Biochemist: The target is a DNA mimic protein DMP19 C-terminal domain-containing protein from Betaproteobacteria, possibly just one domain of it: MEDLDYVLEVIEPWISQYLTHGAESLSQLEAVGVGVWLLDAEVNNGGFDQYYFNTRGALALETVQALRSIGAGEAASLLEAANKDVPILPLPDDREERIVKLEEIAESSRFASLETEYYRGREDRIALLAEYLRKSIGR

The starting binder is an antibody Fv: VH: QVQLVQSGAEVKKPGASVKVSCKASGYNFTDRPMNWVRQAPGQGLEWMGDIYPSVGTAQYDKKFQGRVTMTRDTSISTAYMELSRLRSDDTAVYYCARPNTPPYYEKNKNVWGQGTTVTVSS VL: DIQMTQSPSFLSASVGDRVTITCRASQGVFFFLAWYQQKPEKAPKRLIYAEDNLESGVPSRFSGSGSGTEFTLTISSLQPEDFATYYCQQSVYRPKTFGQGTKLEIK

In silico complex, binder last:
Amino acid sequence: MEDLDYVLEVIEPWISQYLTHGAESLSQLEAVGVGVWLLDAEVNNGGFDQYYFNTRGALALETVQALRSIGAGEAASLLEAANKDVPILPLPDDREERIVKLEEIAESSRFASLETEYYRGREDRIALLAEYLRKSIGR
Amino acid sequence: QVQLVQSGAEVKKPGASVKVSCKASGYNFTDRPMNWVRQAPGQGLEWMGDIYPSVGTAQYDKKFQGRVTMTRDTSISTAYMELSRLRSDDTAVYYCARPNTPPYYEKNKNVWGQGTTVTVSS
Amino acid sequence: DIQMTQSPSFLSASVGDRVTITCRASQGVFFFLAWYQQKPEKAPKRLIYAEDNLESGVPSRFSGSGSGTEFTLTISSLQPEDFATYYCQQSVYRPKTFGQGTKLEIK
């Protein structure tokens, strides 16, 4: 089974649980799978700004360690730096308050430079996540 | 206001190449990916690829792999899509687009170029 | 590749009708789903992003819903300017595939 197909098959129920019951409803393994996948999908789609706006950064702190655990050390360092630029994590549930918080850092954040390094793609994060999940669940 | 302005219509013969330009204004060009989408007459939208302007890295749909090259010139905020070895079924309108940004900032608003018609005929 | 299948491909309706268009993904794309409207000889215009969020300036008669692999665009009371072709698109993984389109015409 291809790495992407495998990851999506494994994490689908975990993403459903996350979307319904929030980040705190996930086990450690589930938070690794969901956290890494959400980061990769959001940042590749619209950068760190989109990641924090859409997810509120609810798993942002845990995802730093999750990335290290799967061997994605460069992405872990980039996310760690991005987290330090965000004024509060998780960001507010209220959409308008989230906008205000992100606008406060729009000109001072390192997001553009961190995104540049993220997009170089030196690490295959999906392959690393797939390998980690296969080992953790034995299939 | 965020704006994407594309180069003018092209008429080409089979076997030739075409290079379409897309000039961005109203936002920092290197902050967001640029997508290329085409639409053959009477057909649906077809994603071709995207480029991250800050690094110049591009990814293509496999059906165009080997014939398409996406590049940019950051000094003039312009993206390019070049399609080689043209065939009659490459006749389409080609769009650049920035569709992957939350709309809560004007600078992050989804926007499309006006389209560039490429006609390939013998 | 993630396949996006729209249903129906063609729809005939009257002004004032409630219209529903469905998009199904071959794999989970969750909230990475957008809806576009395209009028003849015009560039597409995004109506809905992140499955259910209205773009600025889009009339409230448009709404999106769905989950995981199945998504719906609804127009609650069809207006003359809504006759167009509608596309869904997933943007989670490359290629960022579009549905085949749904052409909405006046009955």
């Amino acid at each position: 089974m291809e790495d992407l197909d495998y990851v999506l098959e494994v994490i689908e129920p975990w993403i459903s649980q996350y979307l319904t019951h929030g980040a705190e409803s996930l086990s450690q393994l589930e938070a690794v799978g969901v956290g890494v996948w959400l980061l990769d999908a959001e940042v590749n789609n619209g950068g760190f700004d989109q990641y924090y706006f859409n997810t509120r950064g609810a798993l942002a702190l845990e995802t730093v360690q999750a990335l290290r655990s799967i061997g994605a050390g460069e992405a872990a360092s980039l996310l760690e730096a991005a987290n330090k630029d965000v004024p509060i994590l998780p960001l507010p549930d209220d959409r308008e308050e989230r906008i205000v918080k992100l606008e406060e850092i729009a000109e001072s954040s390192r997001f553009a430079s961190l995104e540049t390094e993220y997009y170089r793609g030196r690490e295959d994060r999906i392959a690393l996540l797939a390998e980690y999940l296969r080992k953790s669940i034995g299939r | 206001q965020v704006q994407l302005v594309q180069s003018g219509a092209e008429v080409k013969k089979p076997g030739a190449s075409v290079k379409v330009s897309c000039k961005a204004s109203g936002y920092n060009f290197t902050d967001r990916p640029m997508n290329w989408v085409r639409q053959a007459p009477g057909q649906g939208l077809e994603w071709m690829g995207d480029i991250y302007p800050s690094v110049g890295t591009a990814q293509y749909d496999k059906k165009f792999q080997g014939r398409v090259t996406m590049t940019r010139d950051t000094s003039i905020s312009t993206a390019y899509m070049e399609l080689s070895r043209l065939r009659s079924d490459d006749t389409a309108v080609y769009y650049c687009a920035r569709p992957n940004t939350p709309p809560y900032y004007e600078k992050n608003k989804n926007v499309w170029g006006q389209g560039t018609t490429v006609t390939v005929s013998s | 590749d993630i396949q996006m299948t729209q249903s129906p491909s063609f729809l005939s309706a009257s002004v004032g009708d409630r219209v529903t268009i469905t998009c199904r993904a071959s794999q989970g794309v969750f909230f990475f789903l957008a809806w576009y409207q395209q009028k003849p000889e015009k560039a597409p215009k995004r109506l809905i992003y992140a499955e259910d969020n209205l773009e600025s300036g889009v009339p409230s008669r448009f709404s999106g819903s769905g989950s995981g692999t199945e998504f719906t665009l609804t127009i609650s009371s069809l207006q003359p300017e809504d006759f167009a072709t509608y596309y869904c698109q997933q943007s989670v993984y490359r290629p960022k595939t579009f549905g085949q389109g749904t052409k909405l015409e006046i009955k």

Where do they meet?

Structural biologist: On a mostly helical surface. I number each chain sequentially, marking heavy-chain residues H: and light-chain residues L:, and leaving target residues unprefixed. The light-chain loops cover a hydrophobic patch that includes L4, L8, I15, L19 and W37. CDR-H2 lies against N44, T116, Y119 and R120, while CDR-H3 reaches D49, Q50, F53 and I99. All the structures and binding outcomes here are predicted by computation rather than measured.

Biochemist: If we introduce L:F32→Y, should we expect the binder to improve?

Structural biologist: No, expect a large decline. In CDR-L1, L:F32 rests against W37, A41 and E42. Tyrosine keeps those contacts and adds a hydrogen bond to E42, but L:F30 loses E12 and L:F31 loses L38, even as H:P103 gains I99 and L102. Making room for the hydroxyl may unsettle the neighbouring rings. The starting design remains the current lead.

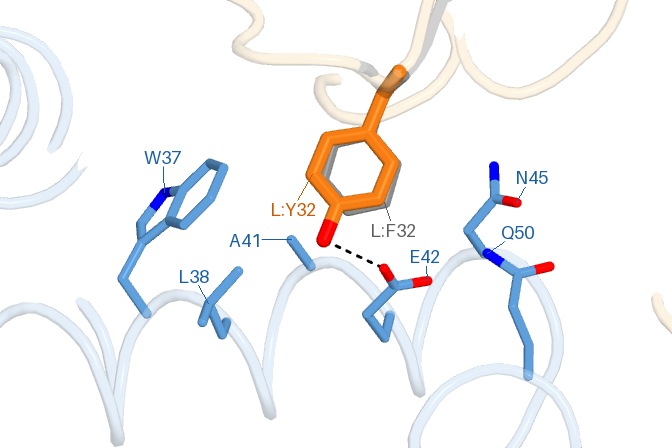
L:F32→Y beside W37, A41 and E42, with the old side chain in gray, the new one in orange and target residues in blue. The close-ups each come from a single predicted structure, whose polar contacts are dashed; the description keeps to bonds found in a majority of the models.

Biochemist: With H:Y52→T, would you call the result a stronger or weaker binder?

Structural biologist: Weaker, by prediction. This CDR-H2 tyrosine hydrogen-bonds to the backbone of N44 and leans on Y119. Threonine still touches Y119 but loses the bond, presumably because its hydroxyl cannot reach as far. We keep the tyrosine.

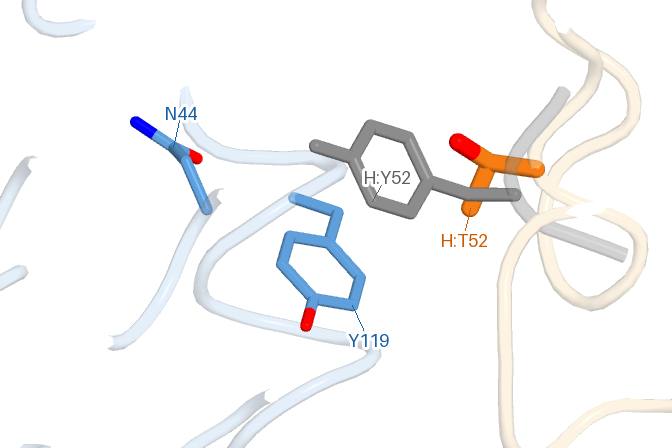
H:Y52→T with target residues N44 and Y119.

Biochemist: How does H:Y104→E change engagement with the target?

Structural biologist: It leaves predicted engagement about the same. The CDR-H3 tyrosine hydrogen-bonds to D49 and lies against F53 and I99. Glutamate exchanges all that for a salt bridge with R95, while H:Y105 takes over bonding to D49 and H:P103 meets F53. The loop appears to compensate, but with no net gain the mutation is not kept.

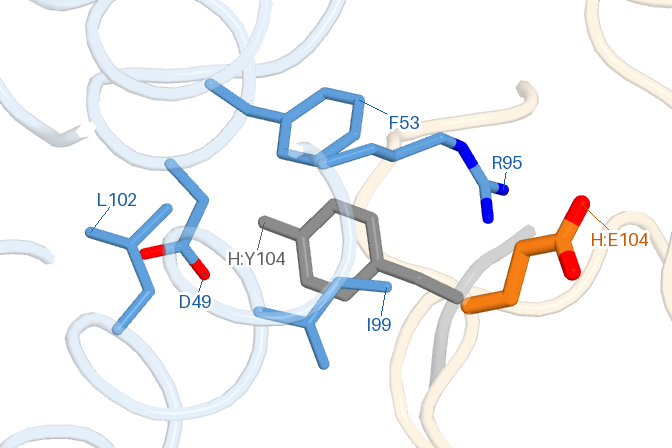
H:Y104→E among target residues D49, F53, R95 and I99.

Biochemist: Is binding gained or reduced with H:T101→K?

Structural biologist: Gained, in the prediction. Threonine at this CDR-H3 position only grazes Q50, whereas lysine lies along D49 and forms a salt bridge with it. Elsewhere, H:T57 bonds to the Y119 backbone and H:P103 meets I99, though L:F31 loses L38. A long, positive side chain plausibly suits this acidic spot. This variant becomes the current lead.

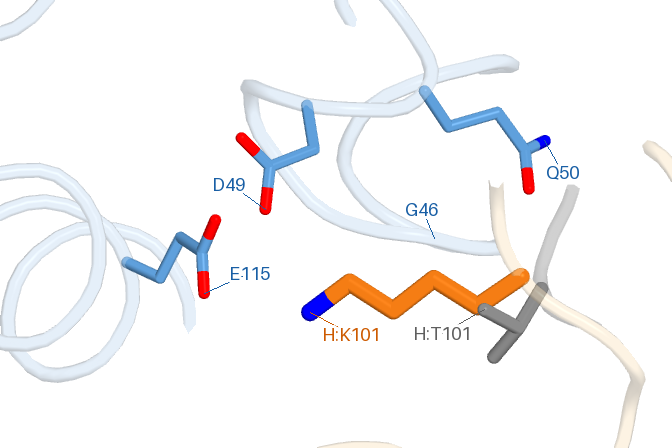
H:T101→K near target residues D49, Q50 and E115.

Biochemist: If we add H:Y105→F to that, should we expect an improvement?

Structural biologist: No, expect no meaningful change. This CDR-H3 tyrosine only skims I99 and E103 in the current lead. Phenylalanine settles against I99, while H:T57 loses its bond to Y119. The hydroxyl seems to matter little overall, and the current lead stands.

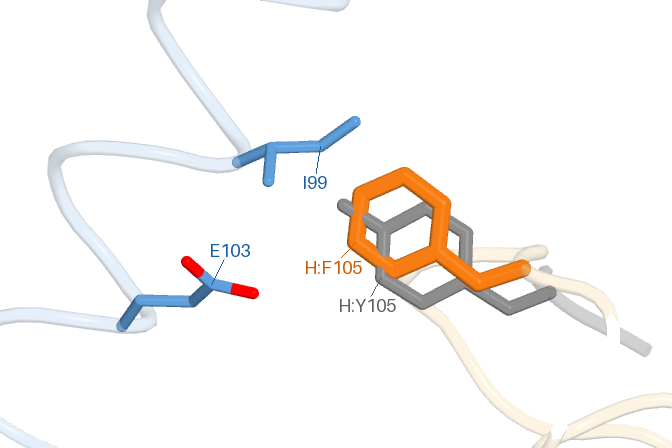
H:Y105→F with target residues I99 and E103.

Biochemist: Would H:Y52→V make a stronger or weaker binder?

Structural biologist: A much weaker one is predicted. Tyrosine touches N44 and Y119 and bonds to the N44 backbone; valine makes no consistent contact with the target. The hydrogen bonds from H:S54 to T116 and from H:T57 to Y119 also disappear, suggesting that the large ring helps seat the whole of CDR-H2. The tyrosine stays.

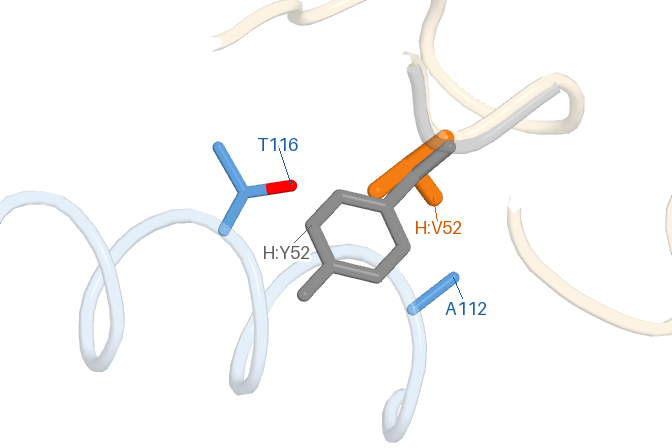
H:Y52→V near target residues A112 and T116, with the old binder superimposed on the new pose.

Biochemist: What does L:Y93→V do to engagement?

Structural biologist: It is predicted to strengthen it. In CDR-L3, tyrosine contacts L4, L8 and W37 and hydrogen-bonds to W37. Valine retains only L4. Farther away, H:S54 gains packing with T116 and H:Y105 with E103, while H:T57 loses its Y119 bond. The local contacts don't explain the improvement, although a compact side chain might let the Fv settle differently. This variant, which also carries H:T101→K, is now the current lead.

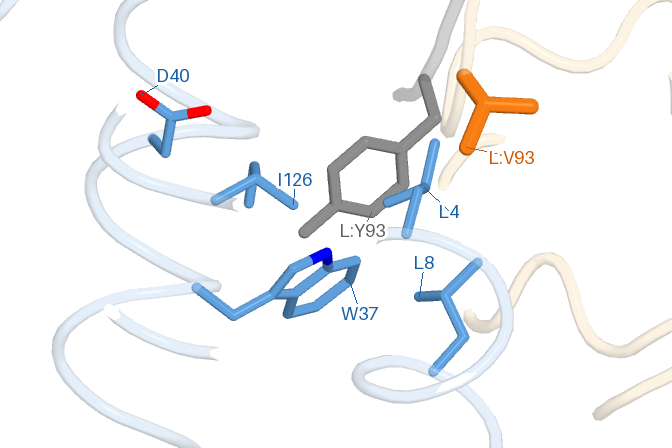
L:Y93→V beside target residues L4, L8 and W37.

Biochemist: Do we gain or lose binding with H:K101→G?

Structural biologist: Neither; predicted binding is about unchanged. Lysine here forms salt bridges with D49 and E115. Glycine gives them up, but its backbone hydrogen-bonds to Q50, H:R32 pairs with D49, and H:Y104 meets I99. So the lysine's charge looks dispensable, perhaps because another basic residue can step in. The current lead keeps H:K101.

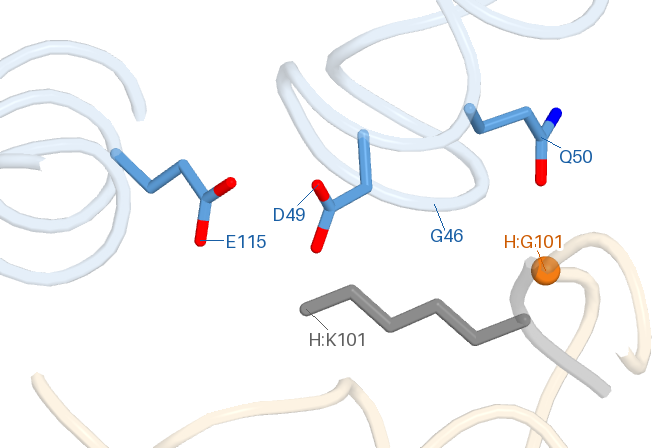
H:K101→G with target residues D49, Q50 and E115.

Biochemist: Should we expect H:S54→H to improve the binder?

Structural biologist: No, expect a steep decline. This CDR-H2 serine sits snugly against T116 and hydrogen-bonds to it, whereas histidine hardly touches it. H:Y105 also loses E103, and the L:S91 backbone loses its bond to N45. The ring is probably too bulky for such a close approach, so serine is retained.

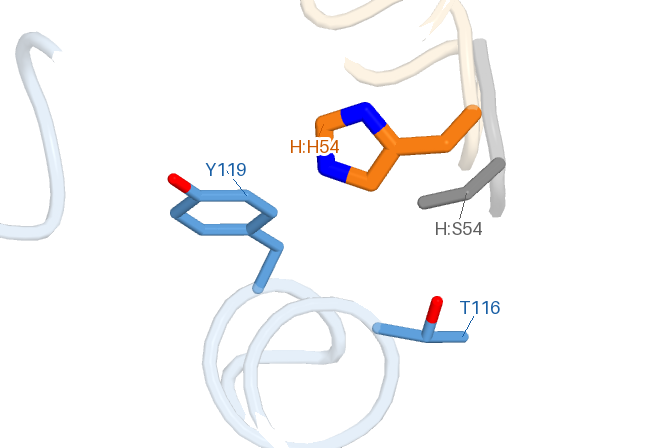
H:S54→H next to target residues T116 and Y119.

Biochemist: Would you call the H:P102→T variant stronger or weaker?

Structural biologist: Weaker, as modelled. The CDR-H3 proline nestles against D49, Q50 and F53. Threonine loses Q50, keeps the others and hydrogen-bonds to D49. H:R32 even gains salt bridges with D49 and E115, and L:S91 a bond to N45. Those additions don't account for a decline; my inference is that proline's rigid ring holds the loop in a useful shape. We keep it.

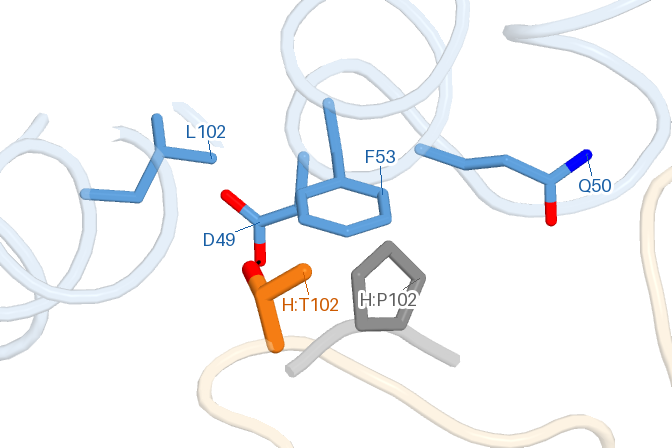
H:P102→T among target residues D49, Q50, F53 and L102.

Biochemist: How would H:P33→K affect engagement?

Structural biologist: It is expected to weaken it. This CDR-H1 proline just brushes N45. Lysine makes fuller contact there and bonds to the N44 backbone, and H:Y105 gains I99. Again the contacts alone don't explain the result, though partly burying a charge or giving up proline's stiffness could cost more than the bond returns. The current lead is unchanged.

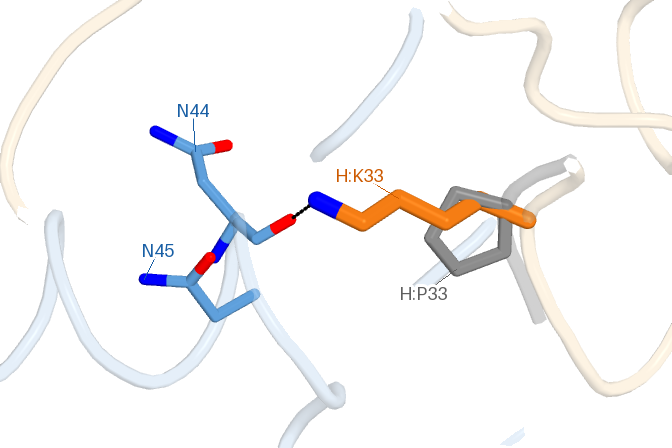
H:P33→K with target residues N44 and N45.

Biochemist: Is binding gained or reduced with L:V92→F?

Structural biologist: A gain is predicted. Valine at this CDR-L3 position touches only W37, while phenylalanine spans L8, I15 and W37. Nearby, the L:G28 backbone bonds to E12 and L:F30 meets S16, and across the interface H:T57 regains its Y119 bond. The larger ring likely covers hydrophobic surface that valine cannot reach. This variant becomes the current lead.

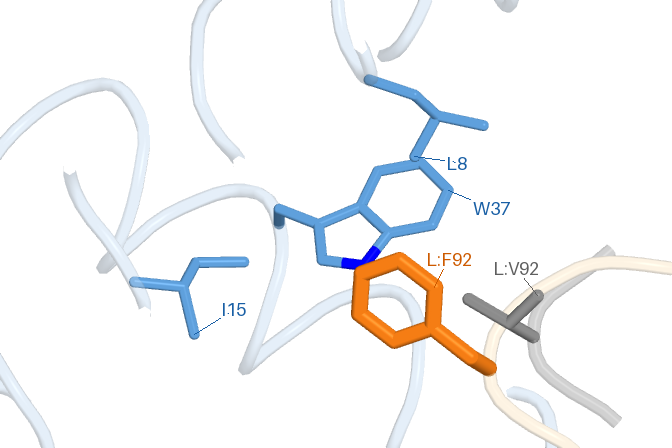
L:V92→F beside target residues L8, I15 and W37.

Biochemist: If we introduce L:V93→M next door, should the binder improve?

Structural biologist: No, expect a large drop. With L:F92 beside it, valine contacts L4, L8 and W37. Methionine keeps the leucines but loses W37. That is a modest change for so large an effect, but since tyrosine also fares worse than valine, the position may prefer a short, branched side chain. Valine stays.

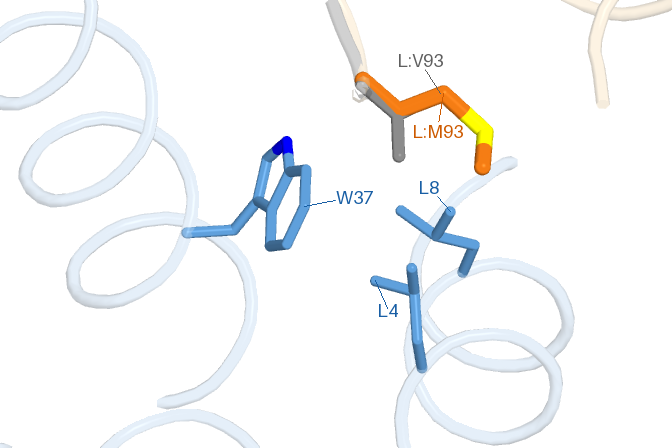
L:V93→M with target residues L4, L8 and W37.

Biochemist: And is the binder stronger or weaker with H:Y52→L?

Structural biologist: Far weaker, by prediction. Leucine preserves contact with Y119 but neither touches nor bonds to N44. H:V55 loses T116, H:T57 its bond to Y119, and L:K96 its bond to N45. New bonds from L:R94 to N44 and N45 apparently cannot compensate. Like threonine and valine, leucine lacks the combination of ring and far-reaching hydroxyl that this site seems to need. The mutation is not kept.

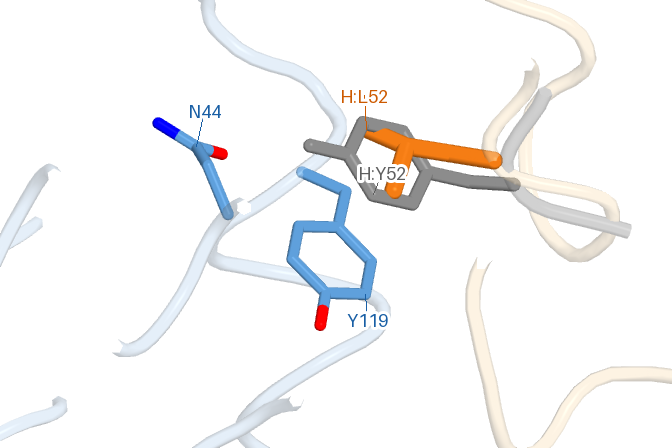
H:Y52→L near target residues N44 and Y119.

Biochemist: Which design comes out best overall?

Structural biologist: The one carrying H:T101→K/L:V92→F/L:Y93→V, which is predicted to bind far better than the start and has a confidently modelled interface. Its sequence is: VH: QVQLVQSGAEVKKPGASVKVSCKASGYNFTDRPMNWVRQAPGQGLEWMGDIYPSVGTAQYDKKFQGRVTMTRDTSISTAYMELSRLRSDDTAVYYCARPNKPPYYEKNKNVWGQGTTVTVSS VL: DIQMTQSPSFLSASVGDRVTITCRASQGVFFFLAWYQQKPEKAPKRLIYAEDNLESGVPSRFSGSGSGTEFTLTISSLQPEDFATYYCQQSFVRPKTFGQGTKLEIK

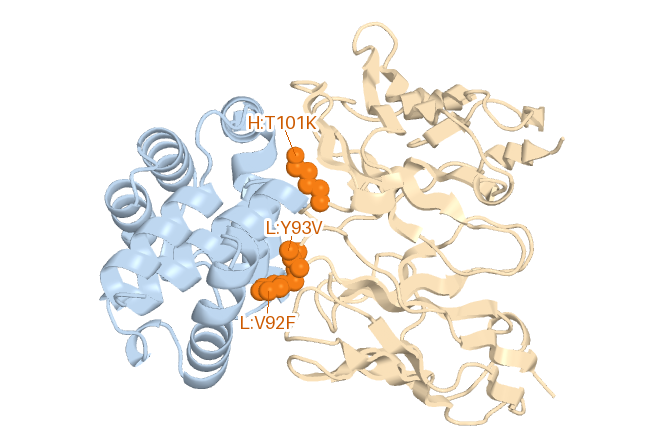
The whole final complex, with the target in pale blue, the binder in pale orange and side chains that differ from the start as orange spheres.

Biochemist: So what does this target want from a binder?

Structural biologist: The predictions favor well-fitted hydrophobic side chains around W37: an aromatic ring at L:92 reaching L8 and I15, a compact valine at L:93, and phenylalanine at L:32. In CDR-H2 they favor tyrosine at H:52, linking the N44 backbone with Y119, and a small serine at H:54 against T116. Near D49 and F53 they favor proline at H:102 and lysine over threonine at H:101, although glycine does about as well as lysine. H:104 and H:105 tolerate the mutations tried.

They argue against replacing H:Y52 with smaller, non-aromatic residues, adding bulk at H:54 or L:93, putting a hydroxyl on L:F32, or trading the prolines at H:33 and H:102 for polar side chains. On this surface, an extra hydrogen bond does not by itself bring better predicted binding.